# Fitting an antibody to the oily and charged face of VapC

An exposed aromatic ring is best covered by something nonpolar, while a charge taken out of water needs a polar partner. This site on the ribonuclease VapC from Bacteroidota presents both problems, with phenylalanine-rich helices lying beside acidic and basic side chains.

The target sequence: MICLDTSVFIDYFRKKNKERTLLFQLADQRKTFLTTSITKFEVLRGATKAQQFFWETIFGRIEVLPFDDESANIAADIFQKLKSQNKLIGIPDLLIASVAIQHQLPLATLNTREFEKVNDLKLYSN

The starting antibody Fv: VH: EVQLVESGGGLVKPGGSLKLSCAASGFKISNYSMSWVRQSPEKRLEWVATIMQGGGRKYYPDSVKGRFTISRDNAKNTLYLQMSSLRSDDTAIYYCTRGEEAFWDMDYWGQGTILTVSS VL: DIVVTQSPKFMSTSAGDRVSITCKARQDVFGFLNWYQQKPGQSPKLLIYRASSRHTGVPDRFTGSGSGTDFTLTISSVQSEDVADYFCQQAFSNRQTFGAGTKLELK

Folding the sequences together gives this model.
Amino acid sequence: MICLDTSVFIDYFRKKNKERTLLFQLADQRKTFLTTSITKFEVLRGATKAQQFFWETIFGRIEVLPFDDESANIAADIFQKLKSQNKLIGIPDLLIASVAIQHQLPLATLNTREFEKVNDLKLYSN
Amino acid sequence: EVQLVESGGGLVKPGGSLKLSCAASGFKISNYSMSWVRQSPEKRLEWVATIMQGGGRKYYPDSVKGRFTISRDNAKNTLYLQMSSLRSDDTAIYYCTRGEEAFWDMDYWGQGTILTVSS
Amino acid sequence: DIVVTQSPKFMSTSAGDRVSITCKARQDVFGFLNWYQQKPGQSPKLLIYRASSRHTGVPDRFTGSGSGTDFTLTISSVQSEDVADYFCQQAFSNRQTFGAGTKLELK
Repeated sequence: MICLDTSVFIDYFRKKNKERTLLFQLADQRKTFLTTSITKFEVLRGATKAQQFFWETIFGRIEVLPFDDESANIAADIFQKLKSQNKLIGIPDLLIASVAIQHQLPLATLNTREFEKVNDLKLYSN
Repeated sequence: EVQLVESGGGLVKPGGSLKLSCAASGFKISNYSMSWVRQSPEKRLEWVATIMQGGGRKYYPDSVKGRFTISRDNAKNTLYLQMSSLRSDDTAIYYCTRGEEAFWDMDYWGQGTILTVSS
Repeated sequence: DIVVTQSPKFMSTSAGDRVSITCKARQDVFGFLNWYQQKPGQSPKLLIYRASSRHTGVPDRFTGSGSGTDFTLTISSVQSEDVADYFCQQAFSNRQTFGAGTKLELK
């Protein structure tokens, strides 16, 4: 099982050459996909009607994990650690990382530079 | 080796019922989206049902919604299509297919089982 | 439903020729476009998945291309075993649809 962040879906949506996208390559490996409610929020808040059809299709097929009370505890811990190291990342990425850690899932992302700052997060390597 | 073997086809009168089975081997059906696709005597392909790998979500076209039910038994590694209120235009070869979770490319097809609906 | 229109309906060609089959969707299918081959007396087999990737064991003379609404299956050098019906499928909408098919014959 593998958790997909927002960048994976945006990359697929925007690229003309779909076979070069990470989502396409992961599908060839027959991985079971999950994503987070934070990703769902990020793509829906700015979606046009055409884009919303695409997102409804994706979220109808891929499980969306909630950000819950346990996620919040993990997110707060990550925030305090990164702040003390002067390595803060954006809040949406921090929340996504907390859900992946909570479920012991590797995260697939195109934003590896941001997420590799989170020590407890396993990044899926190609 | 991946195999899909359909069974349960036959001759049925209009309004009748029939249940198709698809025995899968070489993989676990619980890890894939599974579908039924039918081919008319005119060789037209029509998708008729999909069950998602989680088992809770099922999709049907309007032509069969309310009459056909897709289901599976993970312990037997078997896919089913329960059909009721059959019509003559349901006459077709019925194929069991395996699909990728997100993109629904159907990488394996069974040999098919024939349903004939006639008076 | 997203209608997909396949052309041509019939194609008669010589061995070694390059041929192309087109599939046009009424709206963007975001690369959820697959191609199937059905030889006489057989069930369909996946040829090209997700617009452009060859399925395992498919010869590299088969090429899928296109994006958005317009997709093409190309056979660079037709062989006798390529005599078949060819179908495209859009799988973007949950109510997936197939093209009407293209019959390829040799002269």

Numbering runs sequentially along each chain. Antibody residues are marked heavy or light, and all others belong to the target. Every structure and outcome here is a prediction, with no binding measurement behind it. Each variant is made from the current lead and compared with it.

## The CDR-H2 edge

Q: What happens with heavy Tyr59 to Trp and heavy Trp104 to Phe?

A: Predicted binding is about the same, so the starting design stays. Heavy Tyr59 hydrogen-bonds to the Gly60 backbone, which Trp only grazes, while heavy Phe104 rests against Arg61 as the larger ring did. Heavy Gln53 also loses its hydrogen bond to Thr32, suggesting that neither bond is essential.

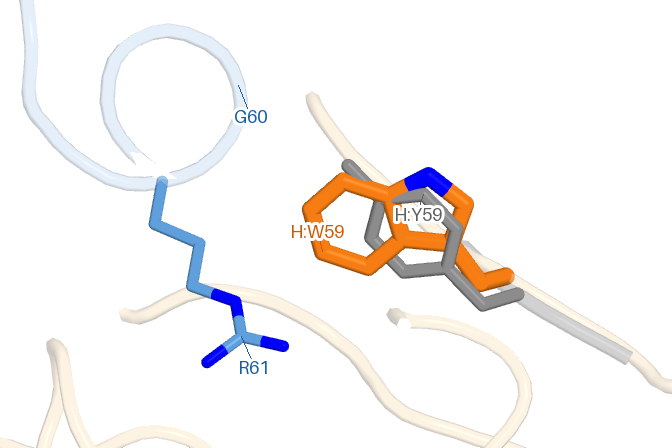
Heavy Tyr59 to Trp near Gly60 and Arg61, with the old side chain gray, the new one orange and target residues blue. Here and below, any dashes link polar atoms that lie close in one sampled model; the description keeps to bonds found in a majority of the models.

Q: How does heavy Gln53 to Asn fare?

A: It is predicted to bind more tightly and becomes the current lead. Gln lies against Thr32 and hydrogen-bonds to it, whereas Asn, one carbon shorter, hardly reaches it. The contacts do not explain the gain.

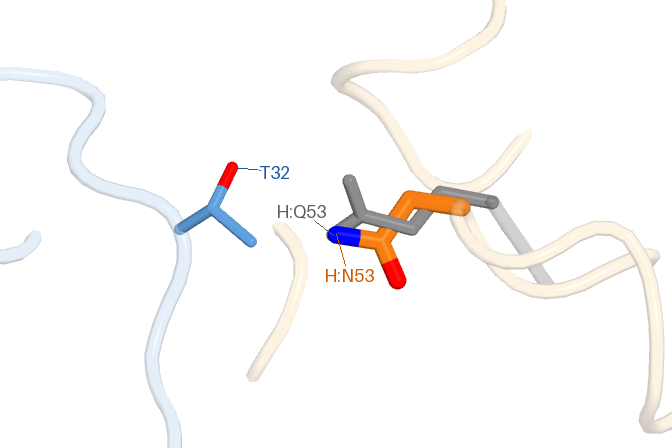
Heavy Gln53 to Asn beside Thr32.

Q: What about heavy Arg57 to Glu with light Phe92 to Leu?

A: Predicted binding is far weaker, and the pair is dropped. In the current lead, heavy Arg57 only brushes Gly60, while light Phe92 covers Phe53, Phe54 and Thr57 and bonds to Arg61 through its backbone. The variant has no reliable modelled placement, so the charge reversal and the lost ring cannot be weighed separately.

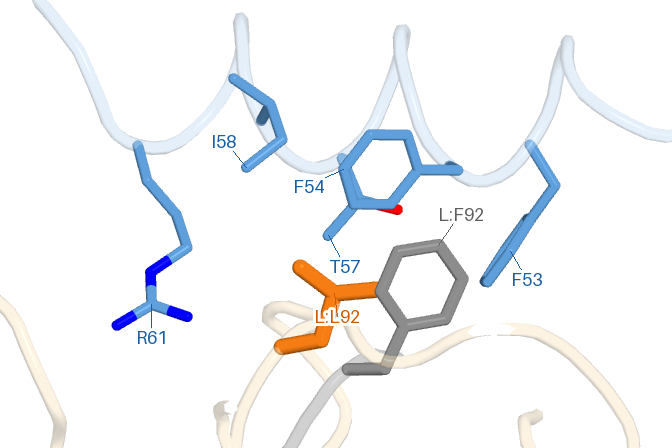
Light Phe92 to Leu among Phe53, Phe54, Thr57 and Arg61.

## The light chain and the helical face

Q: What follows from light Phe30 to Gly and light Ala91 to Gly?

A: The calculation strongly disfavors them, leaving the lead unchanged. Light Phe30 meets Phe54 with its ring and Tyr12 with a backbone hydrogen bond, and the light Ala91 backbone bonds to Arg61. No dependable complex emerges. Glycine keeps those backbone groups, but it removes nonpolar surface and may loosen both loops.

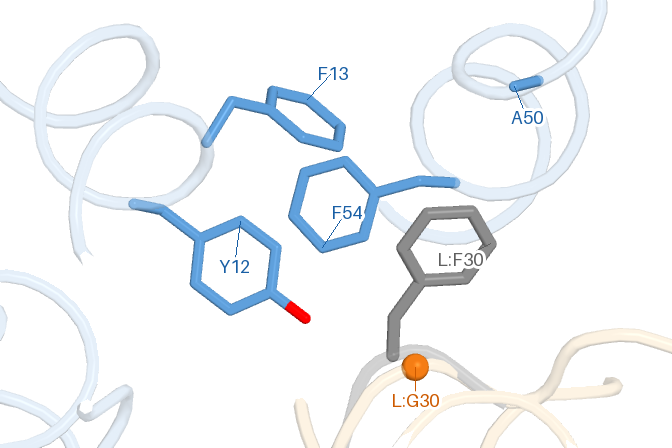
Light Phe30 to Gly near Tyr12, Phe13 and Phe54.

Q: How do heavy Tyr32 to Trp and light Ser53 to Tyr compare?

A: This variant underperforms in silico and is set aside. Heavy Trp32 leans on Arg30 as Tyr did, and light Tyr53 presses against Glu19 and Phe24, which Ser scarcely reached. Heavy Arg98 also loses its proximity to the like charge of Arg30. These changes look helpful, so the contacts leave the decline unexplained.

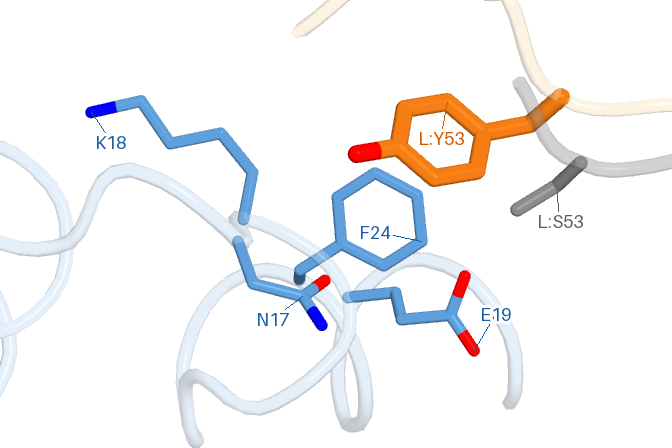
Light Ser53 to Tyr beside Glu19 and Phe24.

Q: What comes of light Gln27 to Leu with light Arg50 to Asn?

A: The variant is expected to be a much weaker binder and is not kept. Light Gln27 only skims Phe53. Light Arg50, although near the positive Arg30, lies along Phe24, bonds to its backbone and forms a salt bridge with Asp28. Short, neutral Asn could hardly do all that, making it the likelier cause, but the complex is too uncertain to inspect.

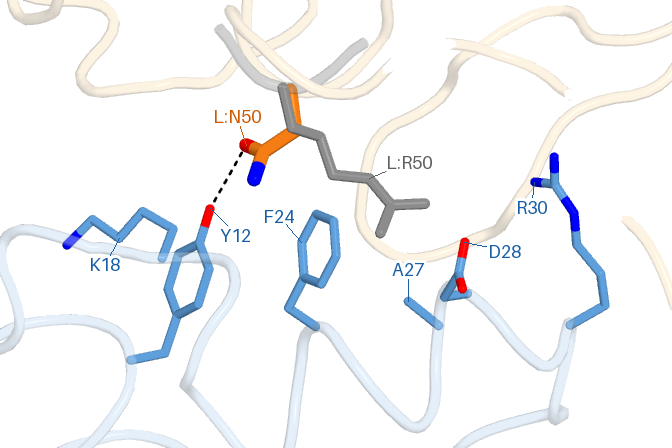
Light Arg50 to Asn near Phe24, Asp28 and Arg30.

## Around Ala27, Asp28 and Arg30

Q: What do heavy Phe103 to Asn and heavy Asp107 to Asn do?

A: Predicted binding falls sharply, and the current lead stands. Heavy Phe103 nestles against Tyr12, Leu23 and Ala27, whereas Asn keeps only Ala27, adding a hydrogen bond to its backbone. Neutralizing heavy Asp107 removes the salt bridge with Arg30. The antibody settles differently, and new hydrogen bonds from heavy Gly55 to Glu63 and light His55 to Arg30 apparently cannot compensate.

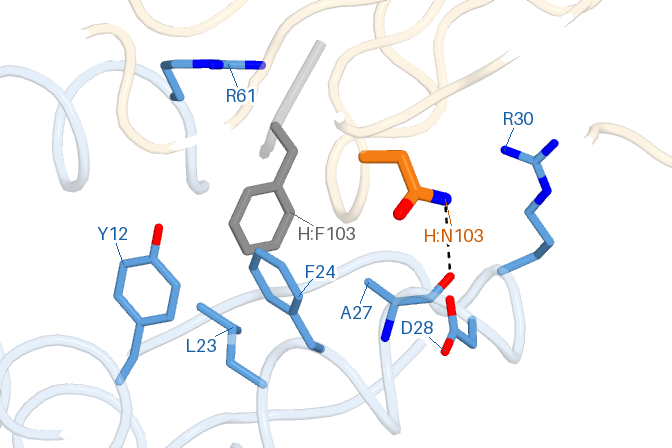
Heavy Phe103 to Asn among Tyr12, Leu23 and Ala27.

Q: What is the effect of light Arg50 to Lys with light Phe92 to Tyr?

A: The pair underperforms badly in silico and is discarded, with no trustworthy structure. Lys keeps the charge that faces Asp28 but lacks the flat, bond-rich guanidinium group. Tyr keeps the ring that covers Phe53 and Phe54 but adds a polar hydroxyl. Either modest change could be responsible.

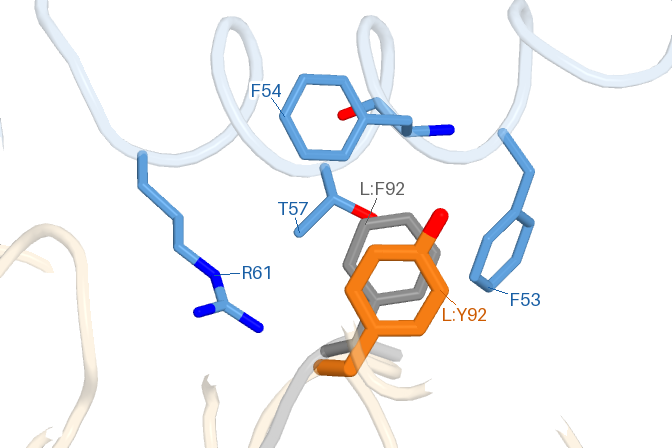
Light Phe92 to Tyr beside Phe53, Phe54 and Thr57.

Q: How does heavy Glu100 to Lys with light Arg50 to Leu turn out?

A: It is predicted to bind far more weakly, so neither substitution stays. Heavy Lys100 leaves the contact Glu made with Ala27, meets Arg30 and forms a salt bridge with Asp28. Light Leu50 still touches Phe24 but loses arginine's polar bonds, and light Tyr49 lets go of Asp28. A salt bridge from a new direction seems not to replace the original network.

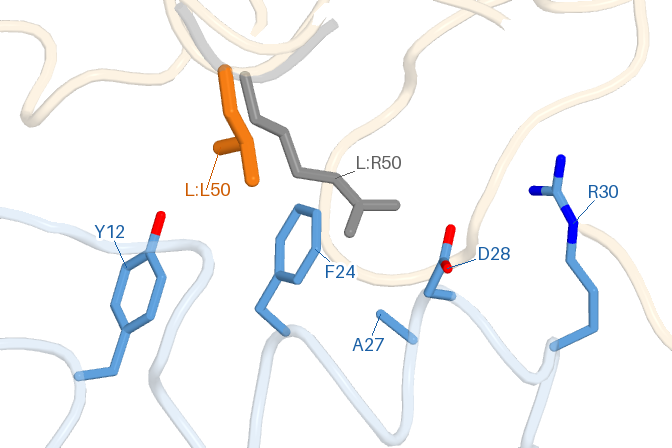
Light Arg50 to Leu near Phe24 and Asp28.

Q: And heavy Tyr59 to Lys with light Asn94 to Leu?

A: This variant is heavily disfavored by the calculation and goes no further. The original side chains hydrogen-bond to the Gly60 backbone and to Arg61, respectively, and the new contacts cannot be modelled reliably. Losing the Gly60 bond was tolerated earlier, so suspicion falls on the added positive charge near Arg61 or on leucine's inability to bond to it.

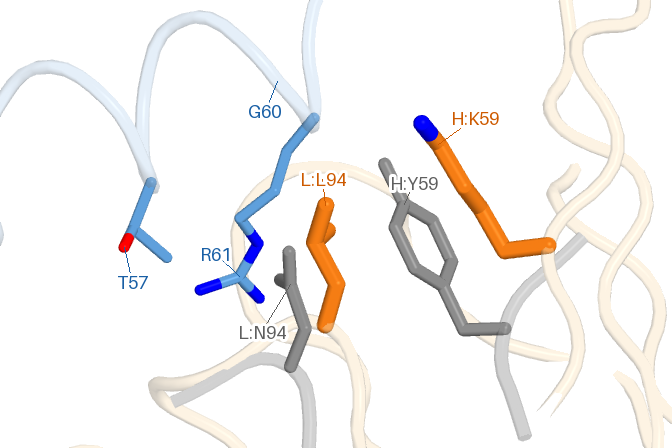
Light Asn94 to Leu and heavy Tyr59 to Lys around Thr57, Gly60 and Arg61.

Q: Where do heavy Asp107 to Pro and light Arg50 to Trp take the design?

A: To much weaker predicted binding, so the lead holds. Light Trp50 lies against Tyr12 and Phe24 but cannot pair with the Asp28 charge, and heavy Pro107 gives up Arg30. The backbone bond from heavy Ala102 to Arg61 also disappears. Extra aromatic contact seems a poor exchange for the salt bridges, though proline may also distort CDR-H3.

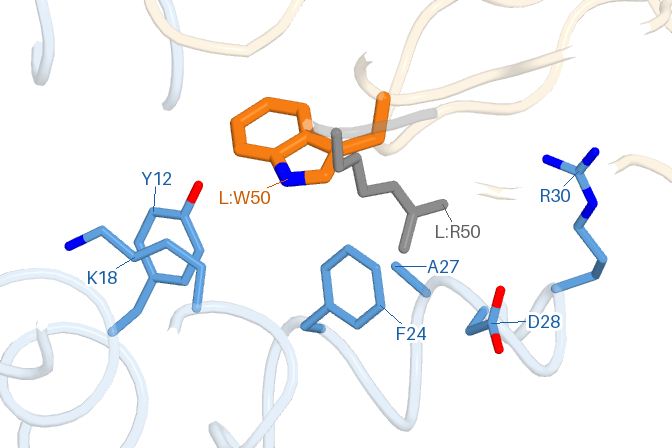
Light Arg50 to Trp near Tyr12, Phe24 and Asp28.

Q: What if heavy Asp107 to Pro comes with light Arg50 to Lys?

A: Again the variant is expected to be a far weaker binder and is dropped. No credible docking emerges. Lys could in principle still pair with Asp28, but Pro cannot pair with Arg30, and keeping a positive charge at light 50 does not rescue the combination.

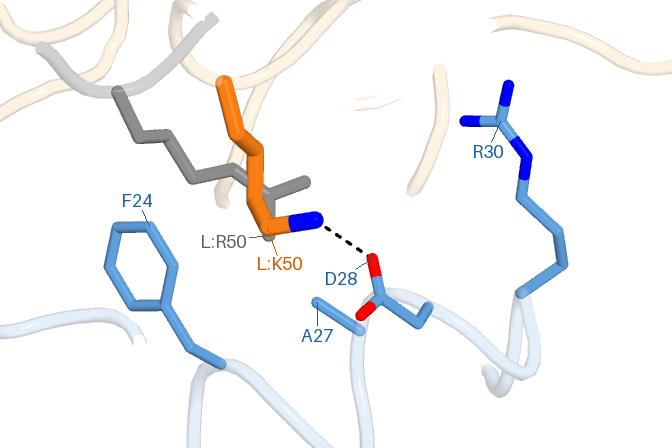
Light Arg50 to Lys near Phe24, Asp28 and Arg30.

## The loops around Phe33 and Arg61

Q: What results from heavy Ala102 to Ile with light Gln96 to Leu?

A: The variant outperforms in silico and takes over as the current lead. Heavy Ile102 keeps alanine's Phe33 contact and backbone bond to Arg61, and also reaches Leu23 and Ile62. Filling this hydrophobic recess is a plausible explanation. Light 96 has no persistent target contact as either residue, but an indirect contribution remains possible.

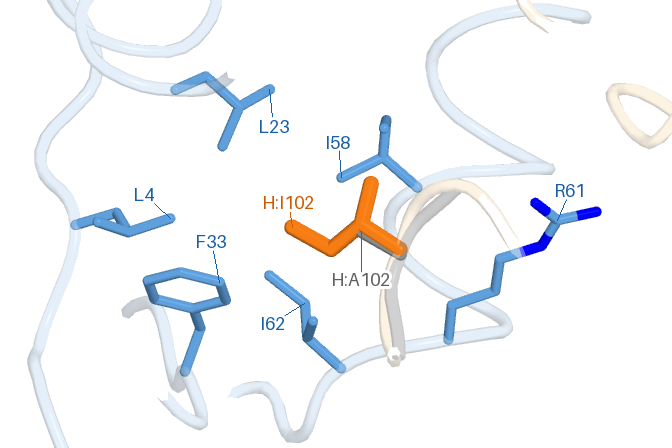
Heavy Ala102 to Ile among Leu23, Phe33, Arg61 and Ile62.

Q: How do heavy Glu100 to Tyr and heavy Phe103 to Met perform?

A: Predicted binding is much weaker, and both are left behind. Heavy Phe103 now spans Tyr12, Leu23, Phe24 and Ala27, of which Met keeps only Phe24. Heavy Tyr100 trades Ala27 for Arg30, and the salt bridge from heavy Asp107 is lost. Together with the Asn variant, this suggests that heavy 103 benefits from a broad ring, though neither variant isolates it.

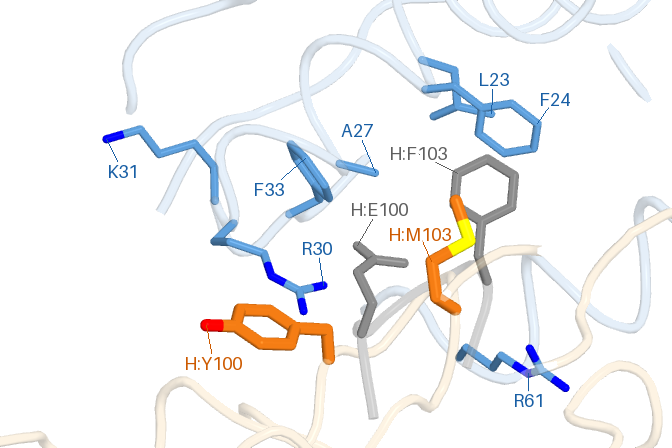
Heavy Phe103 to Met and heavy Glu100 to Tyr near Leu23, Phe24, Ala27 and Arg30.

Q: What about heavy Glu101 to Gln with light Phe92 to Ile?

A: The calculation favors this pair, which becomes the current lead. Heavy Gln101 gives up touching Thr32 and Ile62 but keeps the Phe33 backbone bond and adds one to the Arg61 backbone, probably because an amide can donate hydrogen bonds. Light Ile92 retains phenylalanine's contacts, so a ring is not required there. Light Phe32 gains Phe54 and Ile58, while the bonds from heavy Tyr59 to Gly60 and light Phe30 to Tyr12 lapse. The credit cannot be divided.

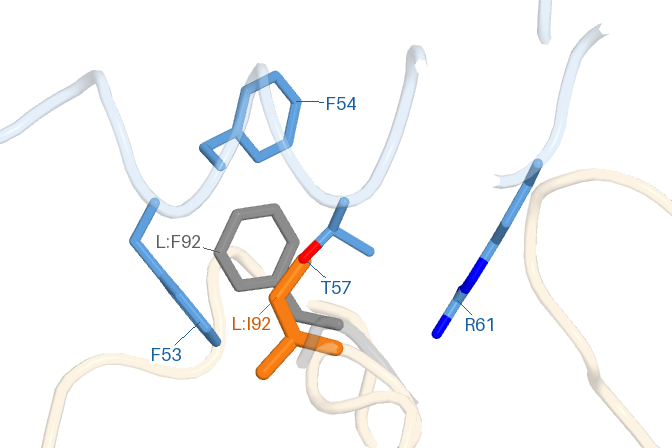
Light Phe92 to Ile beside Phe53, Phe54, Thr57 and Arg61.

Q: What does heavy Arg57 to Thr do?

A: Predicted binding is essentially unchanged, and the lead is retained. Here heavy Arg57 touches Gly60 and bonds to its backbone, while Thr makes no lasting contact. Elsewhere, heavy Phe103 regains Phe24 and light Ser52 bonds to Glu19. The arginine appears dispensable, although that does not show that Glu would be tolerated.

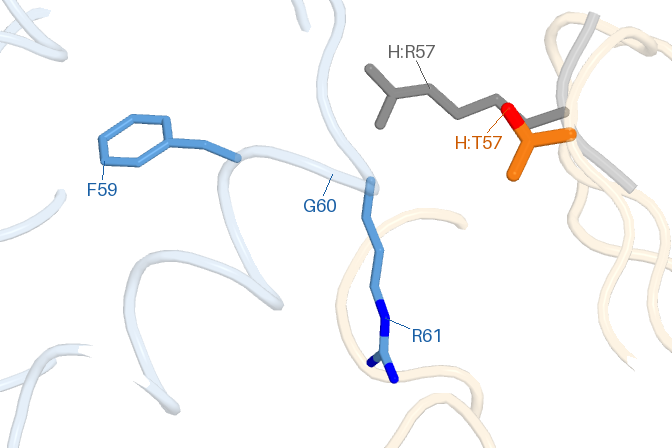
Heavy Arg57 to Thr near Gly60 and Arg61.

Q: How do heavy Lys28 to Pro and light Ala91 to Ser fare?

A: The calculation shows no clear preference, so neither is adopted. Heavy 28 has no regular target contact before or after, and light Ser91 preserves the backbone bond to Arg61. Neighboring light residues regain contact with Tyr12 without evident benefit.

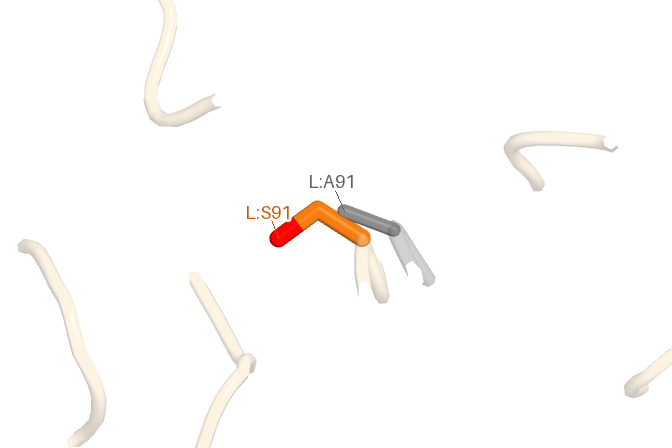
Light Ala91 to Ser, with no target residue close enough to be drawn.

## The whole interface

The best design carries heavy Gln53 to Asn, Glu101 to Gln and Ala102 to Ile, with light Phe92 to Ile and Gln96 to Leu. It is predicted to bind far more tightly than the start, and its interface is modelled with confidence.

The final sequence: VH: EVQLVESGGGLVKPGGSLKLSCAASGFKISNYSMSWVRQSPEKRLEWVATIMNGGGRKYYPDSVKGRFTISRDNAKNTLYLQMSSLRSDDTAIYYCTRGEQIFWDMDYWGQGTILTVSS VL: DIVVTQSPKFMSTSAGDRVSITCKARQDVFGFLNWYQQKPGQSPKLLIYRASSRHTGVPDRFTGSGSGTDFTLTISSVQSEDVADYFCQQAISNRLTFGAGTKLELK

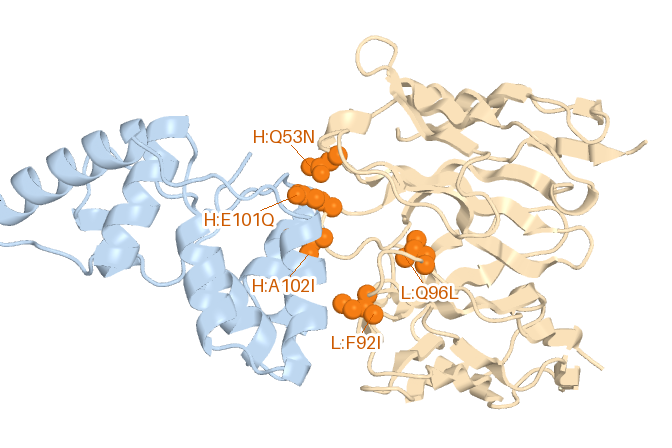
The final complex, with the target pale blue, the antibody pale orange and the changed side chains as orange spheres.

The predictions favor a nonpolar core: Ile at heavy 102 against Phe33 and Ile62, Phe at heavy 103 against Tyr12, Leu23 and Ala27, and Ile at light 92 against Phe53 and Phe54, alongside the rings of light Phe30 and Phe32. Around it they favor matched polar partners, with light Arg50 and Tyr49 at Asp28, heavy Asp107 at Arg30, and heavy Gln101, light Asn94 and the CDR3 backbones at Arg61. Bonds from CDR-H2 to Thr32 and Gly60 look optional, and the shorter Asn is preferred at heavy 53.

Most of the evidence comes from paired substitutions, so individual roles remain inferences. On that evidence, the predictions argue against replacing light Arg50, heavy Glu100, Phe103 or Asp107, putting glycines in the light contact loops, or adding bulky rings at the rim simply to gain contact.